Designing a minibinder against a DUF3038 protein

A site made of exposed aromatic and aliphatic side chains, bordered by charged ones, poses a double problem: a binder must cover the oily surface without stranding polar groups away from water. The DUF3038 domain-containing protein of Synechococcus elongatus presented such a site to a helical minibinder of 65 residues. All structures and binding effects described here came from computation, and none from experiment.

Target sequence: MTADPFANLLSLEEVSAIEATLLPARDRFSLRLAAYSLRLLQALAADQQLAIAAIEAPQLQAWLQQSPQLAEALKQQGLTVDQSFLNFWTRLLLSAKQPLSQAATAASISLEQLDLTTVIDWYRQQFQPDAGLPTA

Starting binder sequence: SEEEYEFALLYLFFFKGLGIKSEDYPEAFAAFIDIIKKDPDLSEEEKEEEIRNIARGEKLALELQ

Each step altered the parent sequence, meaning the best design up to that point, and was judged against it. Substitutions were always in the binder. Residues given by three-letter name belong to the target unless marked as the binder's.

Step 1. Tyrosine 11 to aspartate, glutamate 50 to phenylalanine and arginine 56 to tyrosine came together. The tyrosine had lain against the target's Phe85 and Phe88, the glutamate against Arg91, and the arginine had grazed Ser84. The set was predicted to be harmful. Binder Phe50 reached Phe88, but binder Asp11 scarcely met either ring and binder Tyr56 found no lasting partner. A short, charged side chain was probably poor cover for aromatic surface.

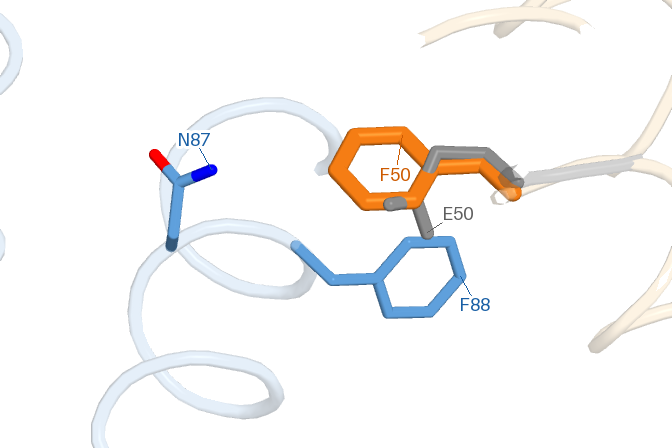
Glutamate 50 to phenylalanine, with the old binder laid onto the new pose, the old side chain gray, the new one orange and the target's Asn87 and Phe88 blue. In every panel, a dashed line is a polar contact in that particular model; the text counts only contacts that most of the models share.

Step 2. Glutamate 50 to histidine, in the third helix, changed only the residue beside Arg91. The design ranked worse. The histidine settled against Phe88, while binder Tyr11 lost that ring. An acid may have suited the arginine's neighborhood better.

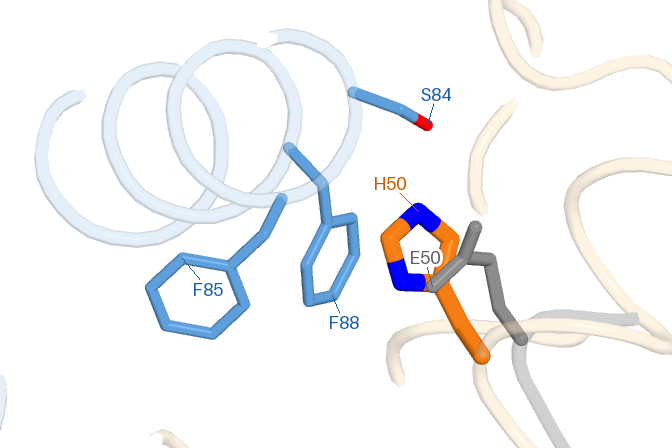
Glutamate 50 to histidine near the target's Ser84, Phe85 and Phe88, with the old binder laid onto the new pose.

Step 3. Phenylalanine 7 to leucine, phenylalanine 14 to glutamate and isoleucine 35 to threonine were combined. Position 7 had touched Phe85 and Phe88; position 14, Phe6, Leu9, Leu70, Phe85 and Trp89; and position 35, Ser30, Leu33 and Ser95. This was predicted to be severely damaging, and the binder could not be placed reliably. Putting a charge in the oily pocket around position 14 was a plausible cause, though it was not tested separately.

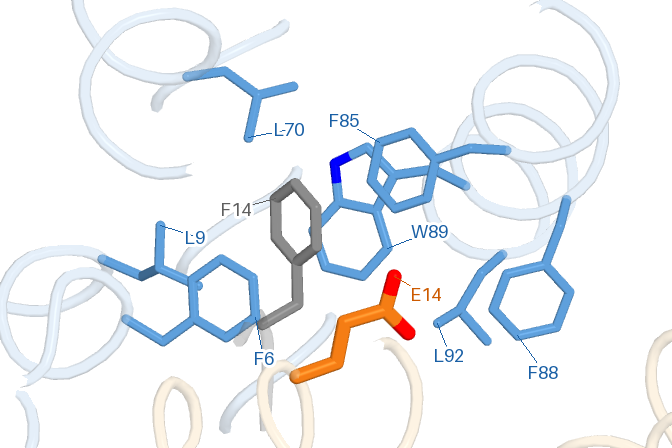
Phenylalanine 14 to glutamate among the target's Phe6, Leu9, Leu70, Phe85 and Trp89.

Step 4. Isoleucine 54 to methionine altered a third-helix residue that rested on Phe88. It was predicted to be advantageous and entered the parent sequence. The methionine kept Phe88 and also reached Leu92, which suggested that a longer, flexible chain fitted this hydrophobic patch better.

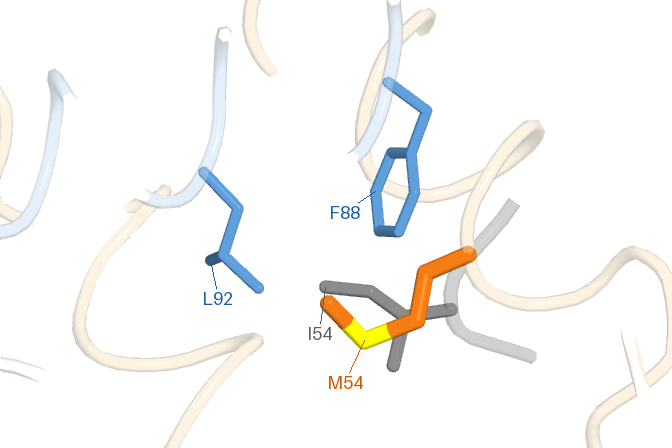
Isoleucine 54 to methionine beside the target's Phe88 and Leu92.

Step 5. Glutamate 6 to glycine accompanied phenylalanine 13 to valine and isoleucine 36 to glutamine. The glutamate had sat near the like-charged Asp82, the phenylalanine against Phe6, Ala73, Leu74 and Gln77, and the isoleucine against Leu92. The design ranked far worse. Binder Val13 kept only Phe6 and Gln77, binder Gln36 merely brushed Arg91 and Leu92, and the glycine made no stable contact. Lost hydrophobic packing and glycine's tendency to loosen helices could both have contributed.

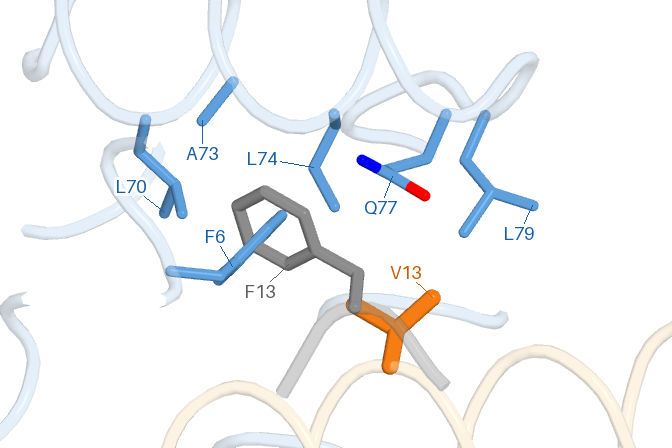
Phenylalanine 13 to valine near the target's Phe6, Ala73, Leu74 and Gln77.

Step 6. Isoleucine 20 to valine shortened a loop residue that touched Phe29 and Arg32. The substitution was predicted to be harmful. Valine held only Phe29, and across the interface binder Phe7 and Tyr11 both lost Phe85. The cost may therefore have come from a shift of the whole binder in this parent sequence.

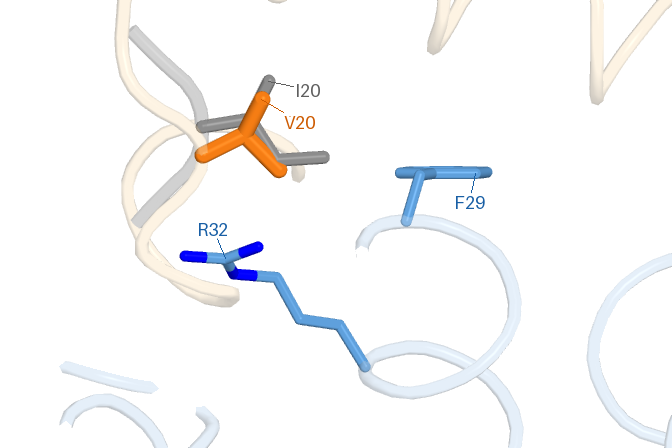
Isoleucine 20 to valine beside the target's Phe29 and Arg32.

Step 7. Phenylalanine 7 to isoleucine replaced a first-helix ring lying on Ser84 and Phe85. The result ranked worse. Isoleucine only skimmed Asp82 and Phe85, probably lacking the reach and flat face of the ring.

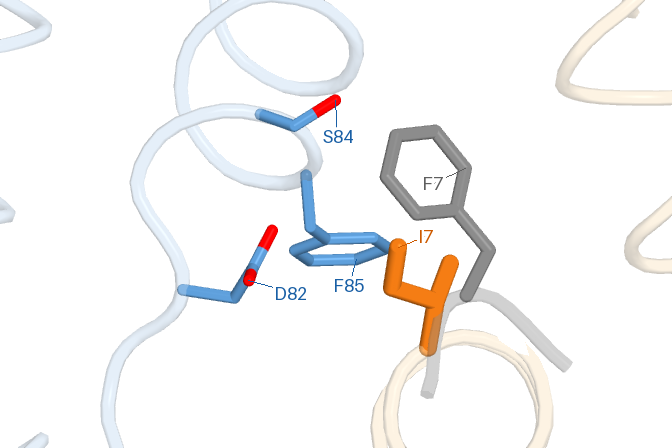
Phenylalanine 7 to isoleucine near the target's Asp82, Ser84 and Phe85.

Step 8. Phenylalanine 13 to glutamine changed the residue nestled among Phe6, Ala73, Leu74 and Gln77. It was predicted to be damaging. The glutamine made only glancing contact with Gln77 and Leu79, so this pocket appeared to favor a large, nonpolar occupant.

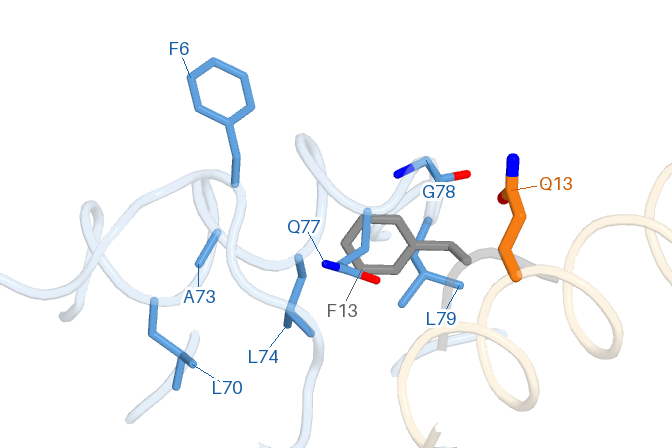
Phenylalanine 13 to glutamine near the target's Phe6, Ala73, Leu74, Gln77 and Leu79.

Step 9. Isoleucine 35 to arginine, glutamate 50 to serine and arginine 56 to asparagine were made together. The isoleucine had contacted Ser30, Leu33, Ser95 and Ala96, the glutamate Arg91, and the arginine nothing consistently. The combination was predicted to be very harmful. Binder Arg35 hydrogen-bonded to Ser30 and kept Ser95 but gave up Leu33 and Ala96, while positions 50 and 56 had no regular partners. The new bond apparently could not repay the lost packing.

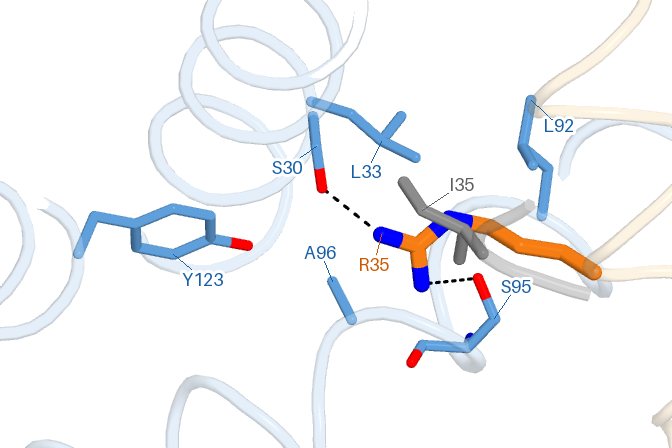
Isoleucine 35 to arginine near the target's Ser30, Leu33, Ser95 and Ala96.

Step 10. Leucine 18 to valine joined aspartate 39 to lysine and asparagine 53 to glutamine. The leucine had touched Leu9, Leu10 and Tyr36, with a backbone hydrogen bond to Arg32; the aspartate had hydrogen-bonded to Ser95; and the asparagine had met Phe88. This design ranked much worse. The valine kept the backbone bond but lost Leu9, the lysine touched Ser95 without bonding, and the glutamine left Phe88. Any of these losses might have mattered.

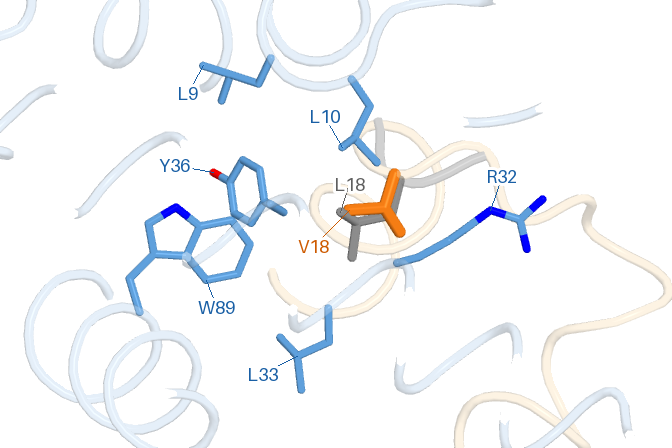
Leucine 18 to valine among the target's Leu9, Leu10, Arg32 and Tyr36.

Step 11. Leucine 18 to phenylalanine came with alanine 30 to threonine and leucine 42 to methionine. Position 18 had the same partners as before, while position 30 had grazed Arg26 and position 42 Arg91 and Ser95. The set was predicted to be damaging. The ring added Leu33 and Trp89, the threonine pressed against Arg26 and the methionine against Arg91. These gains did not explain the result, although binder Glu27 did lose its salt bridge to Arg26.

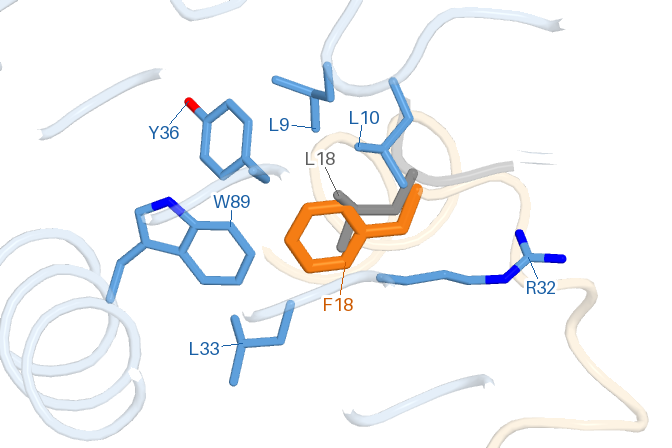
Leucine 18 to phenylalanine among the target's Leu9, Leu10, Leu33, Tyr36 and Trp89.

Step 12. Leucine 9 to isoleucine, tyrosine 11 to arginine and aspartate 24 to leucine changed residues that touched, respectively, Leu79, the Phe85 and Phe88 pair, and Phe29. The design ranked worse. Binder Ile9 kept Leu79, binder Arg11 kept both rings and hydrogen-bonded to Ser84, and binder Leu24 hardly reached Phe29. A charge at position 11 may again have been costly, and binder Phe7 also slipped off Phe85.

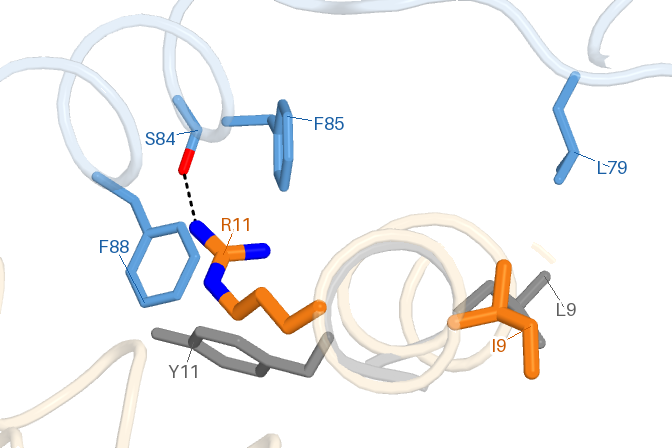
Tyrosine 11 to arginine and leucine 9 to isoleucine near the target's Leu79, Ser84, Phe85 and Phe88.

Step 13. Glutamate 6 to asparagine, lysine 21 to proline and phenylalanine 32 to methionine were introduced together. The glutamate had faced Asp82, the lysine had no fixed partner, and the phenylalanine had lain on Leu33 and Leu92. The trio was predicted to be helpful, and all three were carried forward. The asparagine hydrogen-bonded to the backbone of Thr80, the proline grazed Glu19 and Arg32, and the methionine touched Phe29, Phe88 and Leu92. Relief of charge repulsion, a stiffer loop and more adaptable packing were all possible reasons.

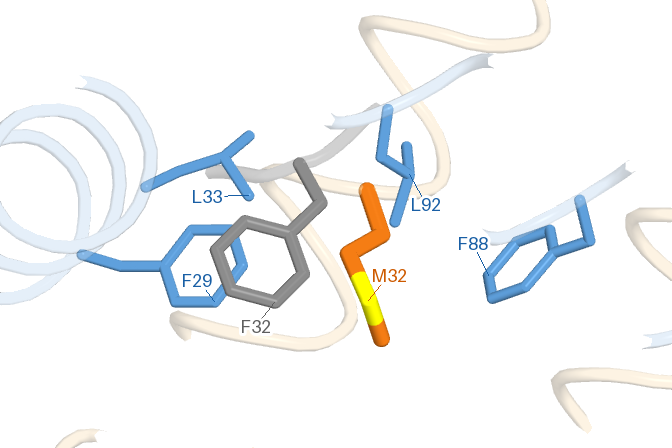
Phenylalanine 32 to methionine among the target's Phe29, Leu33, Phe88 and Leu92.

Step 14. Leucine 18 to isoleucine was combined with glutamate 49 to lysine and glutamate 50 to histidine. The leucine had contacted Leu9, Leu10, Tyr36 and Trp89 and bonded through its backbone to Arg32. Position 49 had been free, and position 50 had brushed Phe88. The outcome was predicted to be highly damaging. The lysine formed a salt bridge with Asp82 and the histidine a hydrogen bond with Ser84, but the isoleucine retained only Tyr36 and Trp89. Binder Gly17 also lost its backbone bond to Leu10, so branching close to the backbone may have disturbed this helix end.

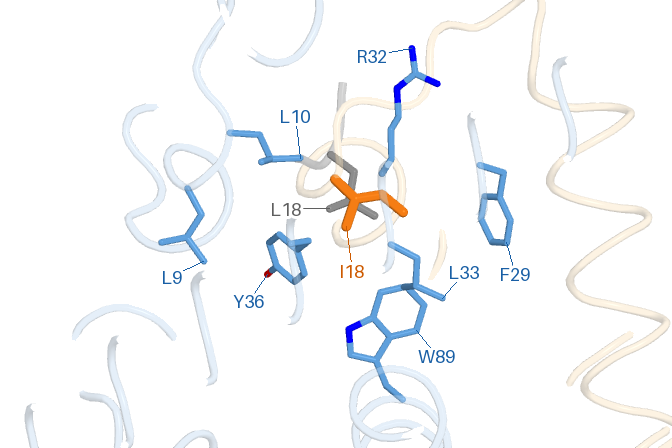
Leucine 18 to isoleucine near the target's Leu9, Leu10, Arg32, Tyr36 and Trp89.

Step 15. Leucine 10 to glutamine came with aspartate 41 to glutamate and glutamate 50 to glutamine. The leucine had sat against Leu79, Val81 and Phe85, position 41 had no regular contact, and position 50 skimmed Phe88. The design ranked far worse. Binder Gln10 hydrogen-bonded to the backbone of Thr80 and Asp82 but left Leu79 and Val81, binder Glu41 paired with Arg91, and position 50 changed little. Burying an amide in place of leucine probably cost more than the new bonds returned.

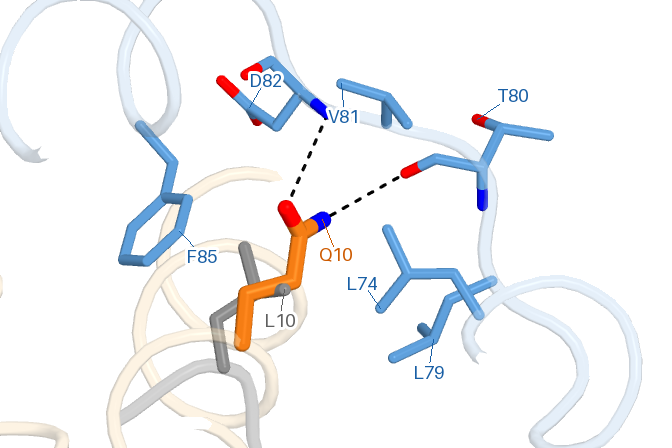
Leucine 10 to glutamine near the target's Leu79, Thr80, Val81, Asp82 and Phe85.

Step 16. Tyrosine 11 to isoleucine, isoleucine 20 to valine and aspartate 41 to glutamate were tried together. The tyrosine had covered Phe85 and Phe88, the isoleucine had met Phe29 and Arg32, and the aspartate remained unpartnered. This was predicted to be advantageous and gave the new parent sequence. Binder Ile11 kept both rings, binder Val20 kept only Phe29, binder Glu41 stayed free, and binder Phe7 regained Phe88. A compact nonpolar residue at position 11 may have made room for that ring, but no substitution could be credited alone. The valine, unfavorable by itself in step 6, was evidently acceptable in this setting.

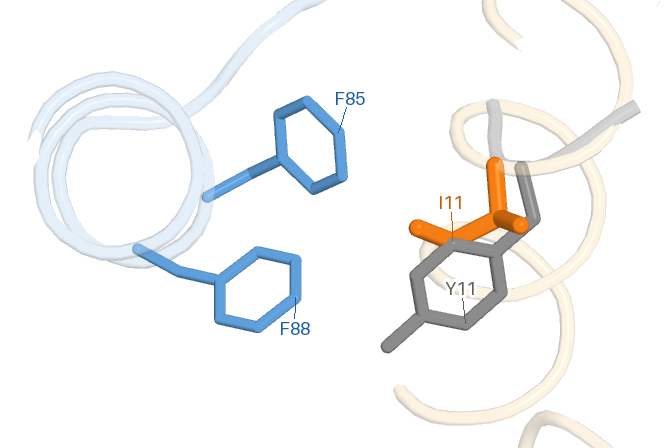
Tyrosine 11 to isoleucine beside the target's Phe85 and Phe88.

Step 17. Phenylalanine 13 to tyrosine accompanied aspartate 24 to proline and methionine 54 to valine. The ring had contacted Phe6, Leu70, Ala73, Leu74, Gln77 and Leu79. The aspartate had touched Ala25 and formed a salt bridge with Arg28 near the like-charged Glu19, and the methionine had rested on Phe88. The set was predicted to be severely harmful. The tyrosine lost Phe6, Leu70 and Ala73, the proline lost the salt bridge, and the valine kept Phe88. The pocket at position 13 may have had no place for a hydroxyl.

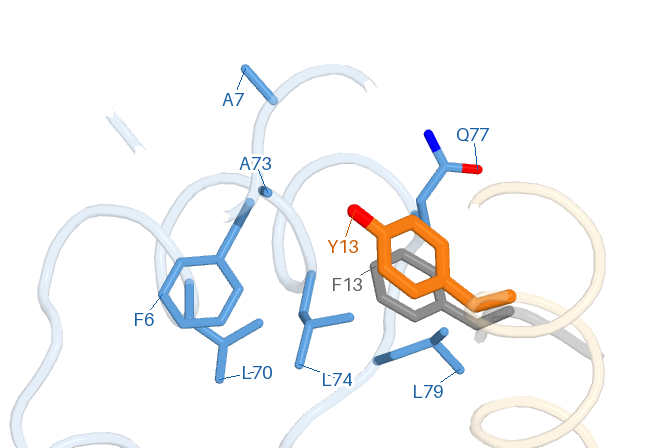
Phenylalanine 13 to tyrosine near the target's Phe6, Leu70, Ala73, Leu74, Gln77 and Leu79.

Step 18. Isoleucine 11 to tyrosine came with aspartate 39 to glutamine and glutamate 50 to isoleucine. The isoleucine had touched Phe85 and Phe88, and both acids had formed salt bridges with Arg91. The design ranked worse. The tyrosine kept both rings, although binder Phe7 lost Phe88; the glutamine moved to Ser95 and the new isoleucine to Phe88. Leaving Arg91 without either acid was a likely contributor.

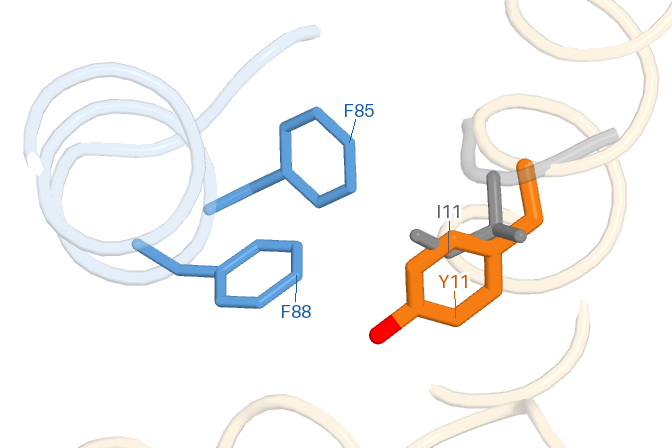
Isoleucine 11 to tyrosine beside the target's Phe85 and Phe88.

The best design was the one from step 16, which ranked far better than the start and had a confidently predicted interface. It differed from the start at binder Asn6, Ile11, Val20, Pro21, Met32, Glu41 and Met54.

Final binder sequence: SEEEYNFALLILFFFKGLGVPSEDYPEAFAAMIDIIKKDPELSEEEKEEEIRNMARGEKLALELQ

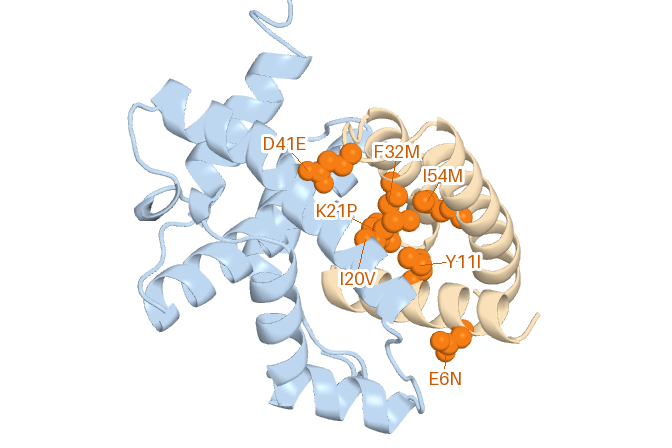
The final complex, with the target pale blue, the binder pale orange and the side chains that differ from the start as orange spheres.

For this target, the predictions favored a closely fitted hydrophobic face. In the first helix, binder Phe7 and Ile11 covered Phe85 and Phe88, binder Leu10 lay along the Leu79 to Val81 loop, binder Phe13 filled the pocket by Leu74, and binder Phe14 reached Leu70 and Trp89. Binder Leu18 sat against Tyr36, with backbone hydrogen bonds securing that helix end. From the other helices, flexible nonpolar chains, binder Met32 and Met54, met Phe29, Leu92 and Phe88, while binder Ile35 added contact with Leu92.

At the rim, the favored design placed a neutral hydrogen-bonding residue at position 6 near Asp82, and acids opposite the target's arginines: position 24 with Arg28, 27 and 34 with Arg26, and 39 and 50 with Arg91. The predictions argued against losing the rings at positions 7 and 13, although support elsewhere came largely from combined substitutions. Designs fared worse with polar or charged residues at 10, 14 or 35, a charge at 11, or any tested replacement at 18 or 50. New hydrogen bonds and salt bridges did not rescue designs that had given up hydrophobic packing.